Shaping a minibinder against Pseudomonas profilin

The target is profilin from Pseudomonas: MSWQAYVDNNLVGTGFVSQGAILGLDGSTWASSPGLCIAPDQIKPVADGLAGILDLGELLKKGLTVNFKKYLVVSPPDSKIITGRGYGDGIVITKTKHSIIVGFHYDSMAPGKCASAVEKLADELIELGY

The starting design is a 91-residue helical minibinder: SRWRRERLERLRRAILRGDEGMYELSRIVEEIARAKDAEYARELIPVVEEVLERVEEEYRRNPGDEDLEDMVKNLEKALAFLRNFYRKYSQ

Folding the sequences together gives this model.
Amino acid sequence: MSWQAYVDNNLVGTGFVSQGAILGLDGSTWASSPGLCIAPDQIKPVADGLAGILDLGELLKKGLTVNFKKYLVVSPPDSKIITGRGYGDGIVITKTKHSIIVGFHYDSMAPGKCASAVEKLADELIELGY
Amino acid sequence: SRWRRERLERLRRAILRGDEGMYELSRIVEEIARAKDAEYARELIPVVEEVLERVEEEYRRNPGDEDLEDMVKNLEKALAFLRNFYRKYSQ
Repeated sequence: MSWQAYVDNNLVGTGFVSQGAILGLDGSTWASSPGLCIAPDQIKPVADGLAGILDLGELLKKGLTVNFKKYLVVSPPDSKIITGRGYGDGIVITKTKHSIIVGFHYDSMAPGKCASAVEKLADELIELGY
Repeated sequence: SRWRRERLERLRRAILRGDEGMYELSRIVEEIARAKDAEYARELIPVVEEVLERVEEEYRRNPGDEDLEDMVKNLEKALAFLRNFYRKYSQ
């Protein structure tokens, strides 16, 4: 299955993720929904924080800027999944061994279901060695 | 179309007021990308250029303002995306 098929089917196709992306740990995009602009400098520090290379709490105090938008981090600082709330949408970020998975959801969607879809894909990629 | 131009005029004003406009920008960019709508991208580009210029001017007057710095960076990324998109999908 291609990286784009994972984004399209296992994230967006669930109905709980409006747009999604899979990126390498360096922040380069492996696959993404149309119109997402996730830059390496926006996302790589988050992945480094999740990996324990950076202090995630300090990194996220101001919130996140991803895809033109700011998100207030609402997840606990020791969480393996970062959740954030923006104006009009929300974001979920986690990492696997070799990748970063990002899911967005509109305010009308259930944030917990978006997070579950992202976690499930992350677990699947981990089982495959990614 | 007339409603598209009015939407883009509202977008310009919304961005210059604050971050709510950046969410609307992202939604329009998503619409453009899903539909491969090169003409809409072409119409949006000068709006983003104008807004970027105005935000850059404000940032120069307030060079320690992290919100303005982030806005400049995000508008630059939007503009780069739109230009590349137009190049790819315009006949």

The binder presents its second and fourth helices to the target. Both meet a profilin loop at Phe68, which is followed by Lys69 and Lys70. Helix 2 also reaches the target's Gln19, Pro34, Tyr87 and Tyr106, while helix 4 runs past its Cys37, Gln42 and Lys62.

Every structure and binding effect here, however plausible, is computed rather than measured. Each mutant is compared with the parent sequence, the best design up to that point, and substitutions are always in the binder.

1. We begin with Glu30→Gly, in helix 2. The glutamate rests against target Gln19 and hydrogen-bonds to Tyr106. The mutant scores far below the parent sequence, and no reliable complex is modelled. Glycine gives up the side chain and favors helices poorly, so both losses may matter.

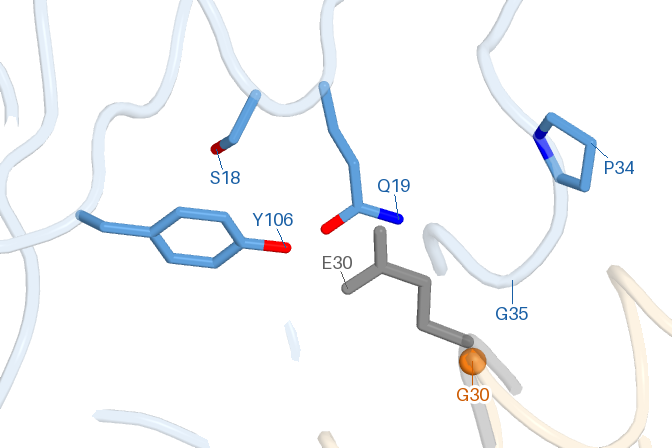
Glu30→Gly overlaid on the parent's pose near target Gln19 and Tyr106, with the old side chain gray, the new residue orange and target residues blue. Each close-up shows one of several predicted models, with close polar atoms joined by dashes; the text counts only contacts that most of the models share.

2. Next comes Tyr23→Phe + Ser26→Ala + Asn74→Ser. Tyr23 touches target Lys69 and Tyr87, Ser26 touches Phe68 and Lys69, and Asn74 meets Phe68 while hydrogen-bonding to Gln42. The combination is predicted to strengthen binding and becomes the parent sequence. Phe23 additionally reaches target Gly88 and Asp89, while Ala26 and Ser74 keep only Phe68; binder Asp70 loses its salt bridge to target Lys70. A less polar helix 2 may bury more easily, but this mutant cannot apportion the credit.

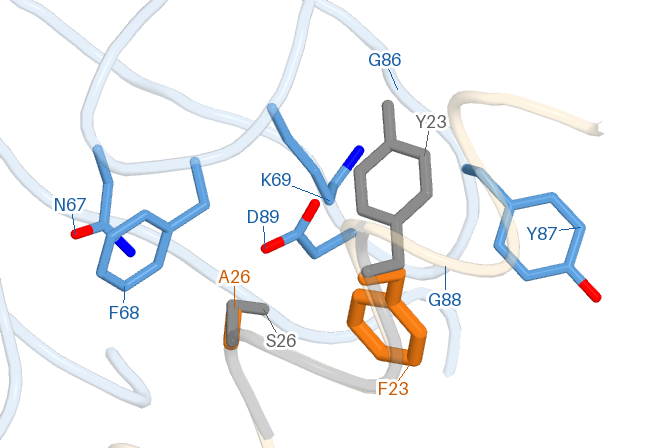
Tyr23→Phe and Ser26→Ala beside target Phe68, Lys69 and Tyr87.

3. Now take Val29→Trp + Asp70→Leu + Ser74→Ile. Val29 sits against target Gly35 and Phe68, Asp70 hydrogen-bonds to Thr65, and Ser74 touches Phe68. This set is computed to be highly unfavorable, leaving the binder's placement uncertain. Bulkier side chains on both sides of target Phe68 could crowd it, though no single substitution can be blamed.

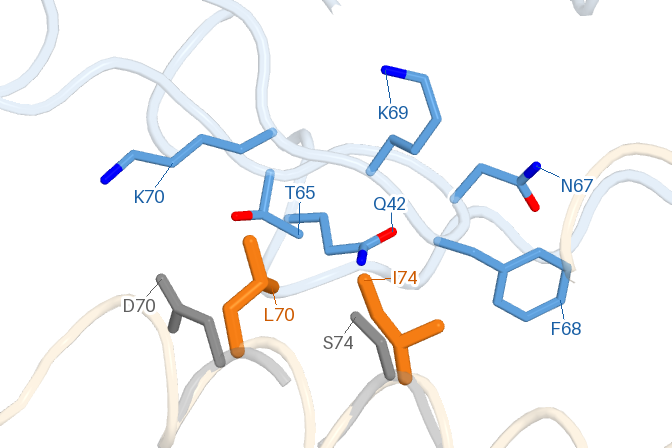
Ser74→Ile and Asp70→Leu overlaid on the parent's pose near target Thr65 and Phe68.

4. Met22→Val changes another helix 2 neighbor of target Phe68. It comes out far behind in the prediction, without a dependable binding mode. Valine is hydrophobic too, but short and branched near the backbone, so it probably lacks methionine's flexible reach toward the ring.

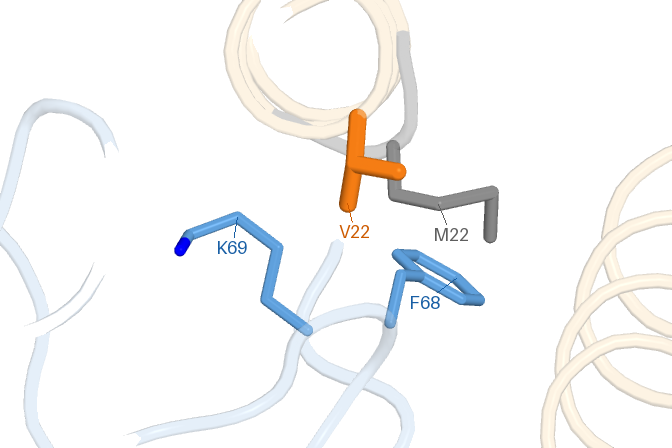
Met22→Val overlaid on the parent's pose beside target Phe68 and Lys69.

5. In helix 4, Glu66→Gln neutralizes a residue that forms a salt bridge with target Lys62. Predicted binding is essentially unchanged, and the parent sequence stays. The glutamine finds no lasting partner, suggesting that the bridge contributes little, as is common for charge pairs exposed to water.

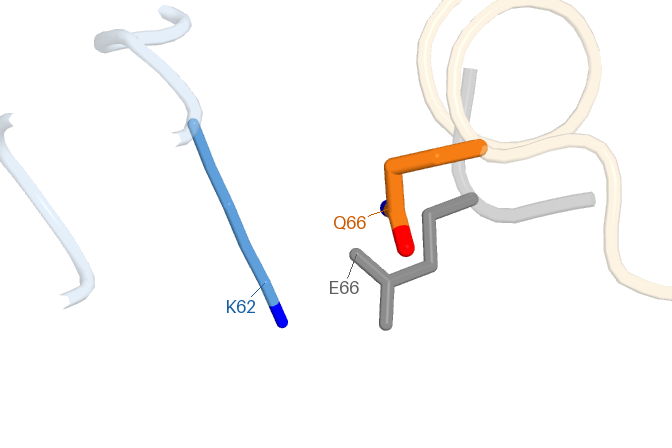
Glu66→Gln near target Lys62.

6. Further along that helix, Phe81→Arg replaces a ring lying against target Gly35 and Cys37. The substitution is predicted to destabilize the complex severely, and no clear docking emerges. This uncharged patch likely suits a flat, nonpolar side chain and offers little compensation for burying a charge.

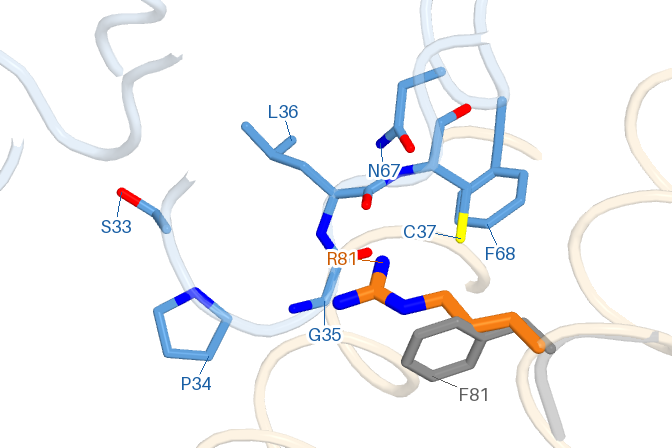
Phe81→Arg overlaid on the parent's pose near target Gly35 and Cys37.

7. Pro46→Arg lies in helix 3, where the proline has no regular contact with profilin. The mutant scores above the parent sequence and takes its place. Arg46 does not engage the target either, but binder Asp19 now touches target Tyr87, and binder Asp70 regains its bridge to target Lys70. Removing a proline may steady the helix; the local contacts offer no explanation.

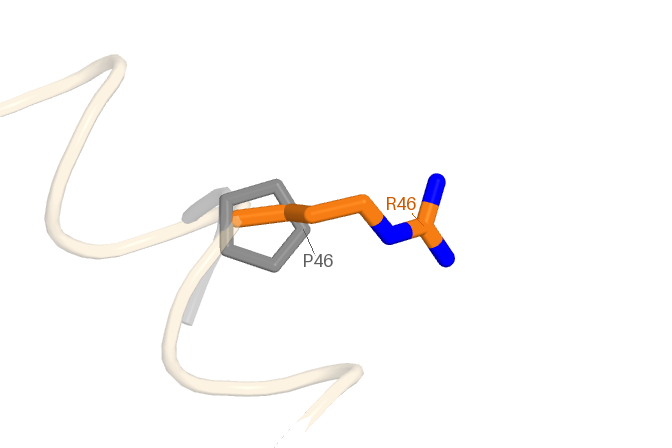
Pro46→Arg, with no target residue near enough to draw.

8. We return to Glu30→Gly in this new background, where the glutamate touches only target Gln19. The substitution is predicted to weaken binding greatly, again with no trustworthy complex. Since the hydrogen bond to target Tyr106 is already absent, lost packing or a loosened helix is the likelier cause.

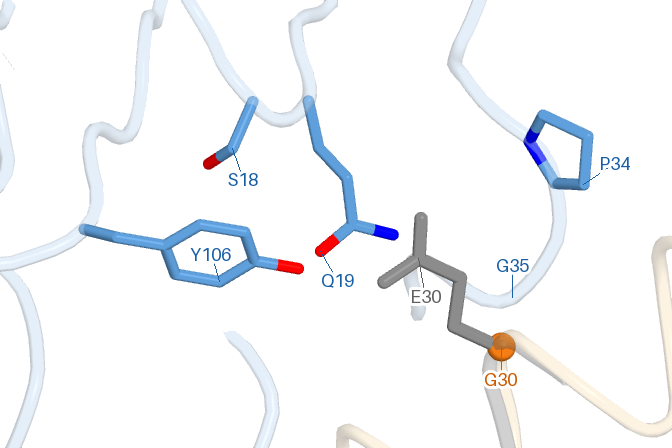
Glu30→Gly overlaid on the parent's pose near target Gln19 and Pro34.

9. Consider Glu20→Asp + Phe23→Tyr + Glu30→Leu, all in helix 2. Glu20 leans on target Tyr87, Phe23 lies among Lys69, Tyr87, Gly88, Asp89 and Tyr106, and Glu30 meets Gln19. The mutant scores far below the parent sequence, and its position on profilin is unresolved. Leucine may be a poor partner for the polar target glutamine, but the other substitutions could share responsibility.

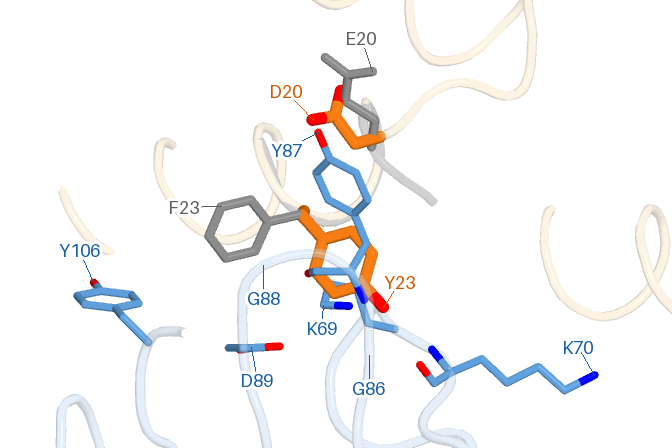
Phe23→Tyr and Glu20→Asp overlaid on the parent's pose near target Lys69 and Tyr87.

10. Lys77→Arg keeps the charge of a helix 4 residue that touches target Gln42. It is computed to be favorable and is carried forward. Arginine retains that contact, reaches target Ala39 and hydrogen-bonds to the Asn67 backbone. Binder Asp70 and Ser74 gain hydrogen bonds to target Thr65 and the Phe68 backbone, respectively, although the Asp19 contact and Asp70 salt bridge disappear. The broad guanidinium group plausibly seats the helix better against this loop.

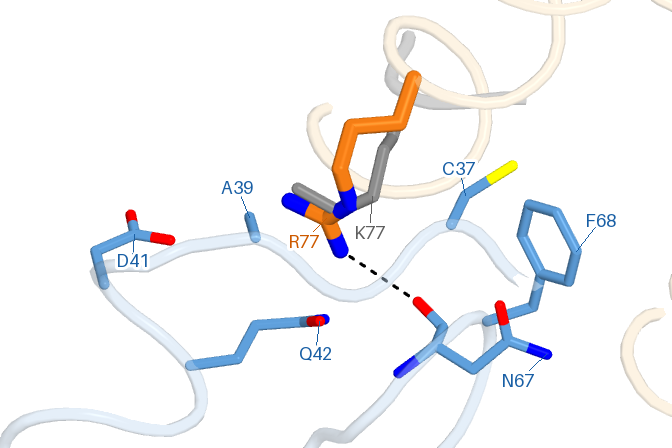
Lys77→Arg among target Ala39, Gln42 and Asn67.

11. Staying in helix 4, we have Asp67→Trp + Asp70→Leu + Arg77→Ile. Asp67 pairs with target Lys70, Asp70 bonds to Thr65, and Arg77 spans Ala39, Gln42 and the Asn67 backbone. In the prediction, this mutant comes out far behind. Trp67 has no stable partner, Leu70 rests on target Thr65 and Lys70, and Ile77 keeps only Gln42. Binder Glu66 also loses its salt bridge. Nonpolar contact apparently cannot replace the polar bonds along this face.

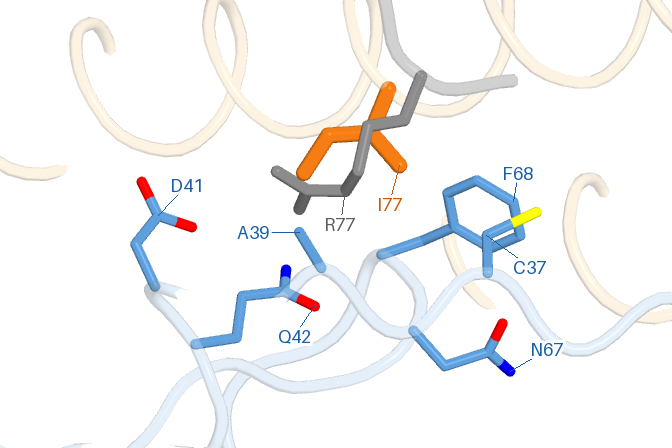
Arg77→Ile near target Ala39, Gln42 and Asn67.

12. Arg77→Tyr alters only the residue that touches target Ala39 and Gln42 and bonds to the Asn67 backbone. Binding is predicted to weaken. Tyrosine keeps the packing but hydrogen-bonds to target Asp41 instead, and binder Ser74 loses its bond to the Phe68 backbone. Although binder Leu25 newly touches that ring, the backbone bonds seem to be worth more.

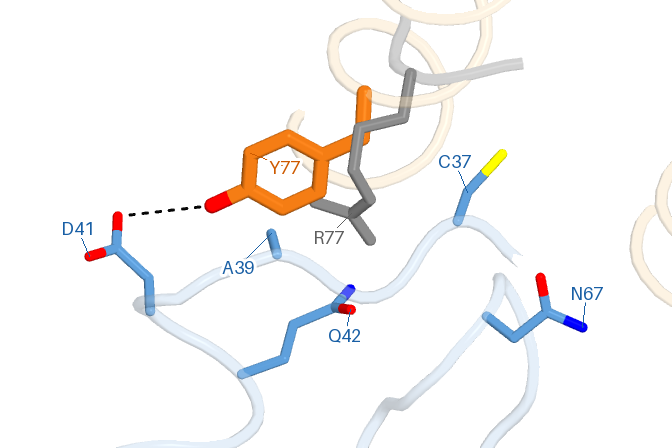
Arg77→Tyr beside target Asp41, Gln42 and Asn67.

13. Phe23→Tyr restores a hydroxyl to the ring lying against target Lys69, Tyr87, Gly88 and Asp89. The substitution is computed to be unfavorable. Tyrosine keeps these neighbors, but binder Met22 and Ser74 lose their respective contact and hydrogen bond with target Phe68. The hydroxyl gains no evident bond and may nudge the binder out of place.

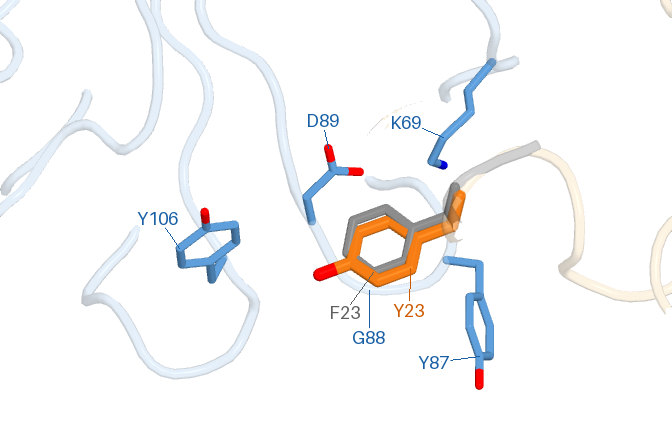
Phe23→Tyr among target Lys69, Tyr87, Gly88 and Asp89.

14. Glu30→Trp + Asp70→Met + Arg77→Gln involves both contact helices. Glu30 meets target Gln19, Asp70 bonds to Thr65, and Arg77 touches Ala39 and Gln42 while bonding to the Asn67 backbone. The set is predicted to destabilize the complex greatly, and no convincing arrangement is found. Tryptophan's bulk and the altered polar groups in helix 4 are both plausible causes.

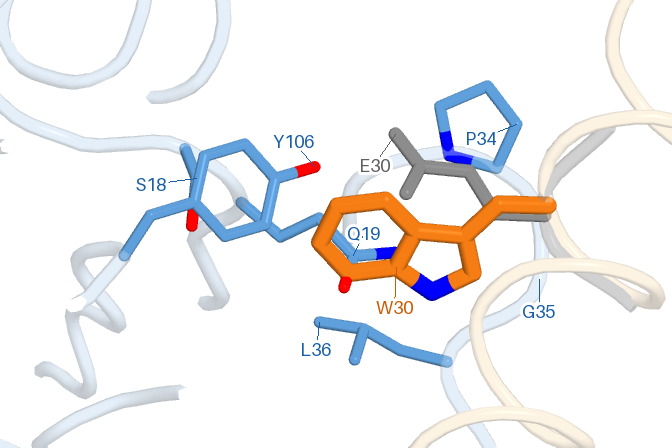
Glu30→Trp overlaid on the parent's pose near target Gln19, Pro34 and Tyr106.

15. In Glu20→Asp + Glu66→His + Asp70→Tyr, the outgoing residues engage target Tyr87, Lys62 and Thr65, respectively. The mutant scores below the parent sequence. Asp20 still touches Tyr87, while His66 has no steady partner. Tyr70 spreads over target Thr65, Lys69 and Lys70, bonding to the last one's backbone, but binder Ala26 leaves target Phe68. The larger ring may shift the helices, and its added contact does not rescue the set.

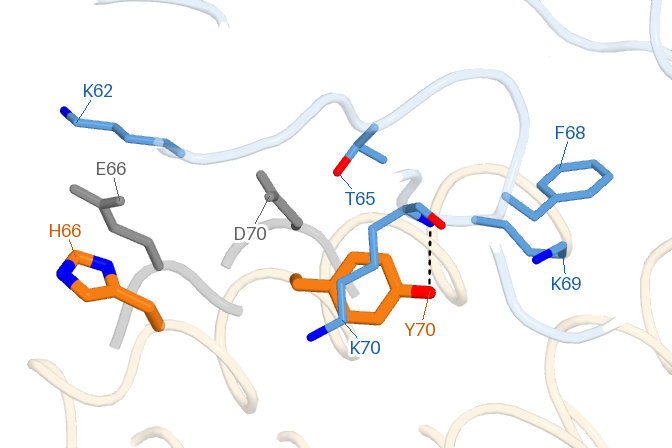
Asp70→Tyr and Glu66→His near target Lys62, Thr65 and Lys70.

16. With Glu20→Met + Val29→Ser + Glu66→His, we change the partners of target Tyr87, of Gly35 and Phe68, and of Lys62. This combination comes out far behind in the prediction and has no well-defined placement. Serine would put a small polar group against a nonpolar patch, making it a reasonable suspect, though its effect is not isolated.

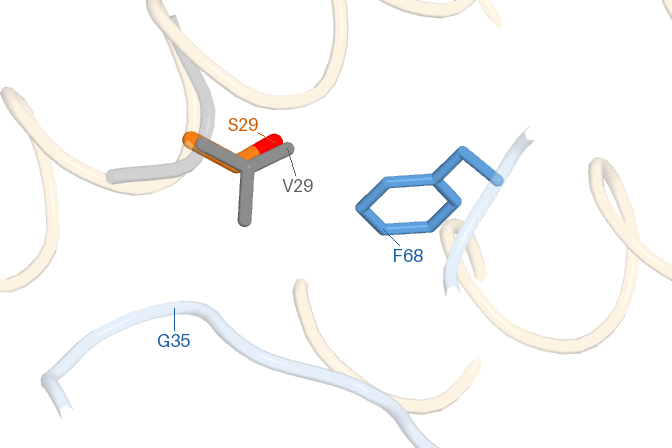
Val29→Ser overlaid on the parent's pose beside target Gly35 and Phe68.

17. Phe23→Asp exchanges the ring against target Lys69, Tyr87, Gly88 and Asp89 for a carboxylate. It is predicted to weaken binding sharply. Aspartate still touches Tyr87 and forms a salt bridge with Lys69, but sits near the like charge of Asp89. The Met22 contact and Ser74 hydrogen bond to target Phe68 also vanish. Repulsion and lost aromatic packing probably outweigh the new bridge.

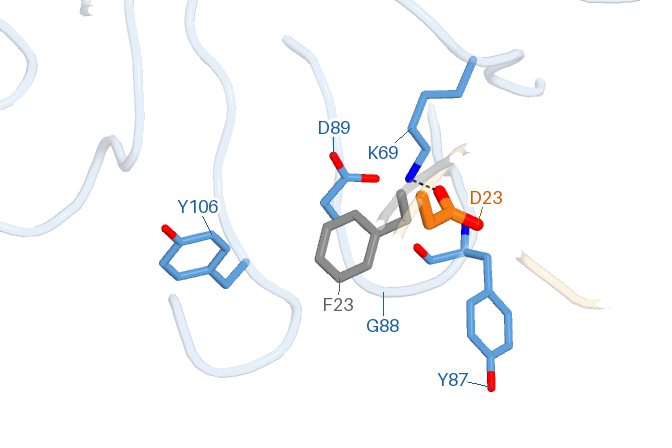
Phe23→Asp near target Lys69, Tyr87 and Asp89.

The best design overall is mutant 10, which scores far above the starting design and has a confidently modelled interface. It carries Tyr23→Phe + Ser26→Ala + Pro46→Arg + Asn74→Ser + Lys77→Arg.

Its sequence is: SRWRRERLERLRRAILRGDEGMFELARIVEEIARAKDAEYARELIRVVEEVLERVEEEYRRNPGDEDLEDMVKSLERALAFLRNFYRKYSQ

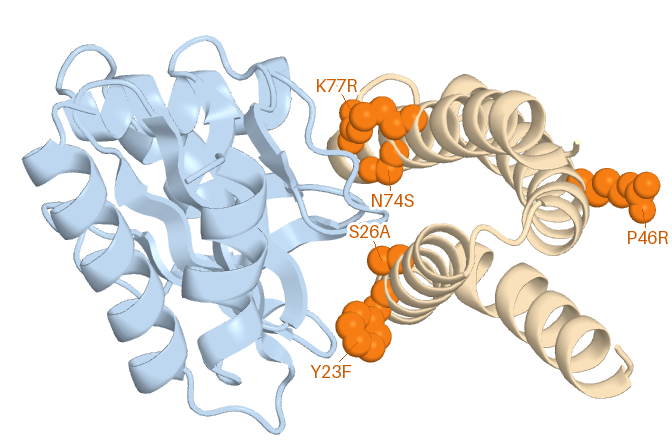
The final complex, with profilin pale blue, the binder pale orange and side chains that differ from the start as orange spheres.

So what does this profilin want from a binder? The predictions favor a close, largely nonpolar fit around target Phe68, supplied by binder Met22, Ala26, Val29, Ser74 and Ala78, with Phe81 covering target Gly35 and Cys37. At binder position 23, they prefer phenylalanine to either tyrosine or aspartate.

The polar positions appear to need particular partners. The predictions favor keeping binder Glu30 beside target Gln19, Arg77 bonded to the target's Asn67 backbone, and Asp70 facing target Thr65, although Asp70 is only ever changed alongside other residues. The charge on binder Glu66 looks dispensable. Away from the interface, arginine is preferred to proline at binder position 46.

They disfavor glycine at binder position 30, valine at 22, a negative charge at 23, a positive one at 81, and combinations that swap the polar side chains of helix 4 for bulky hydrophobic ones.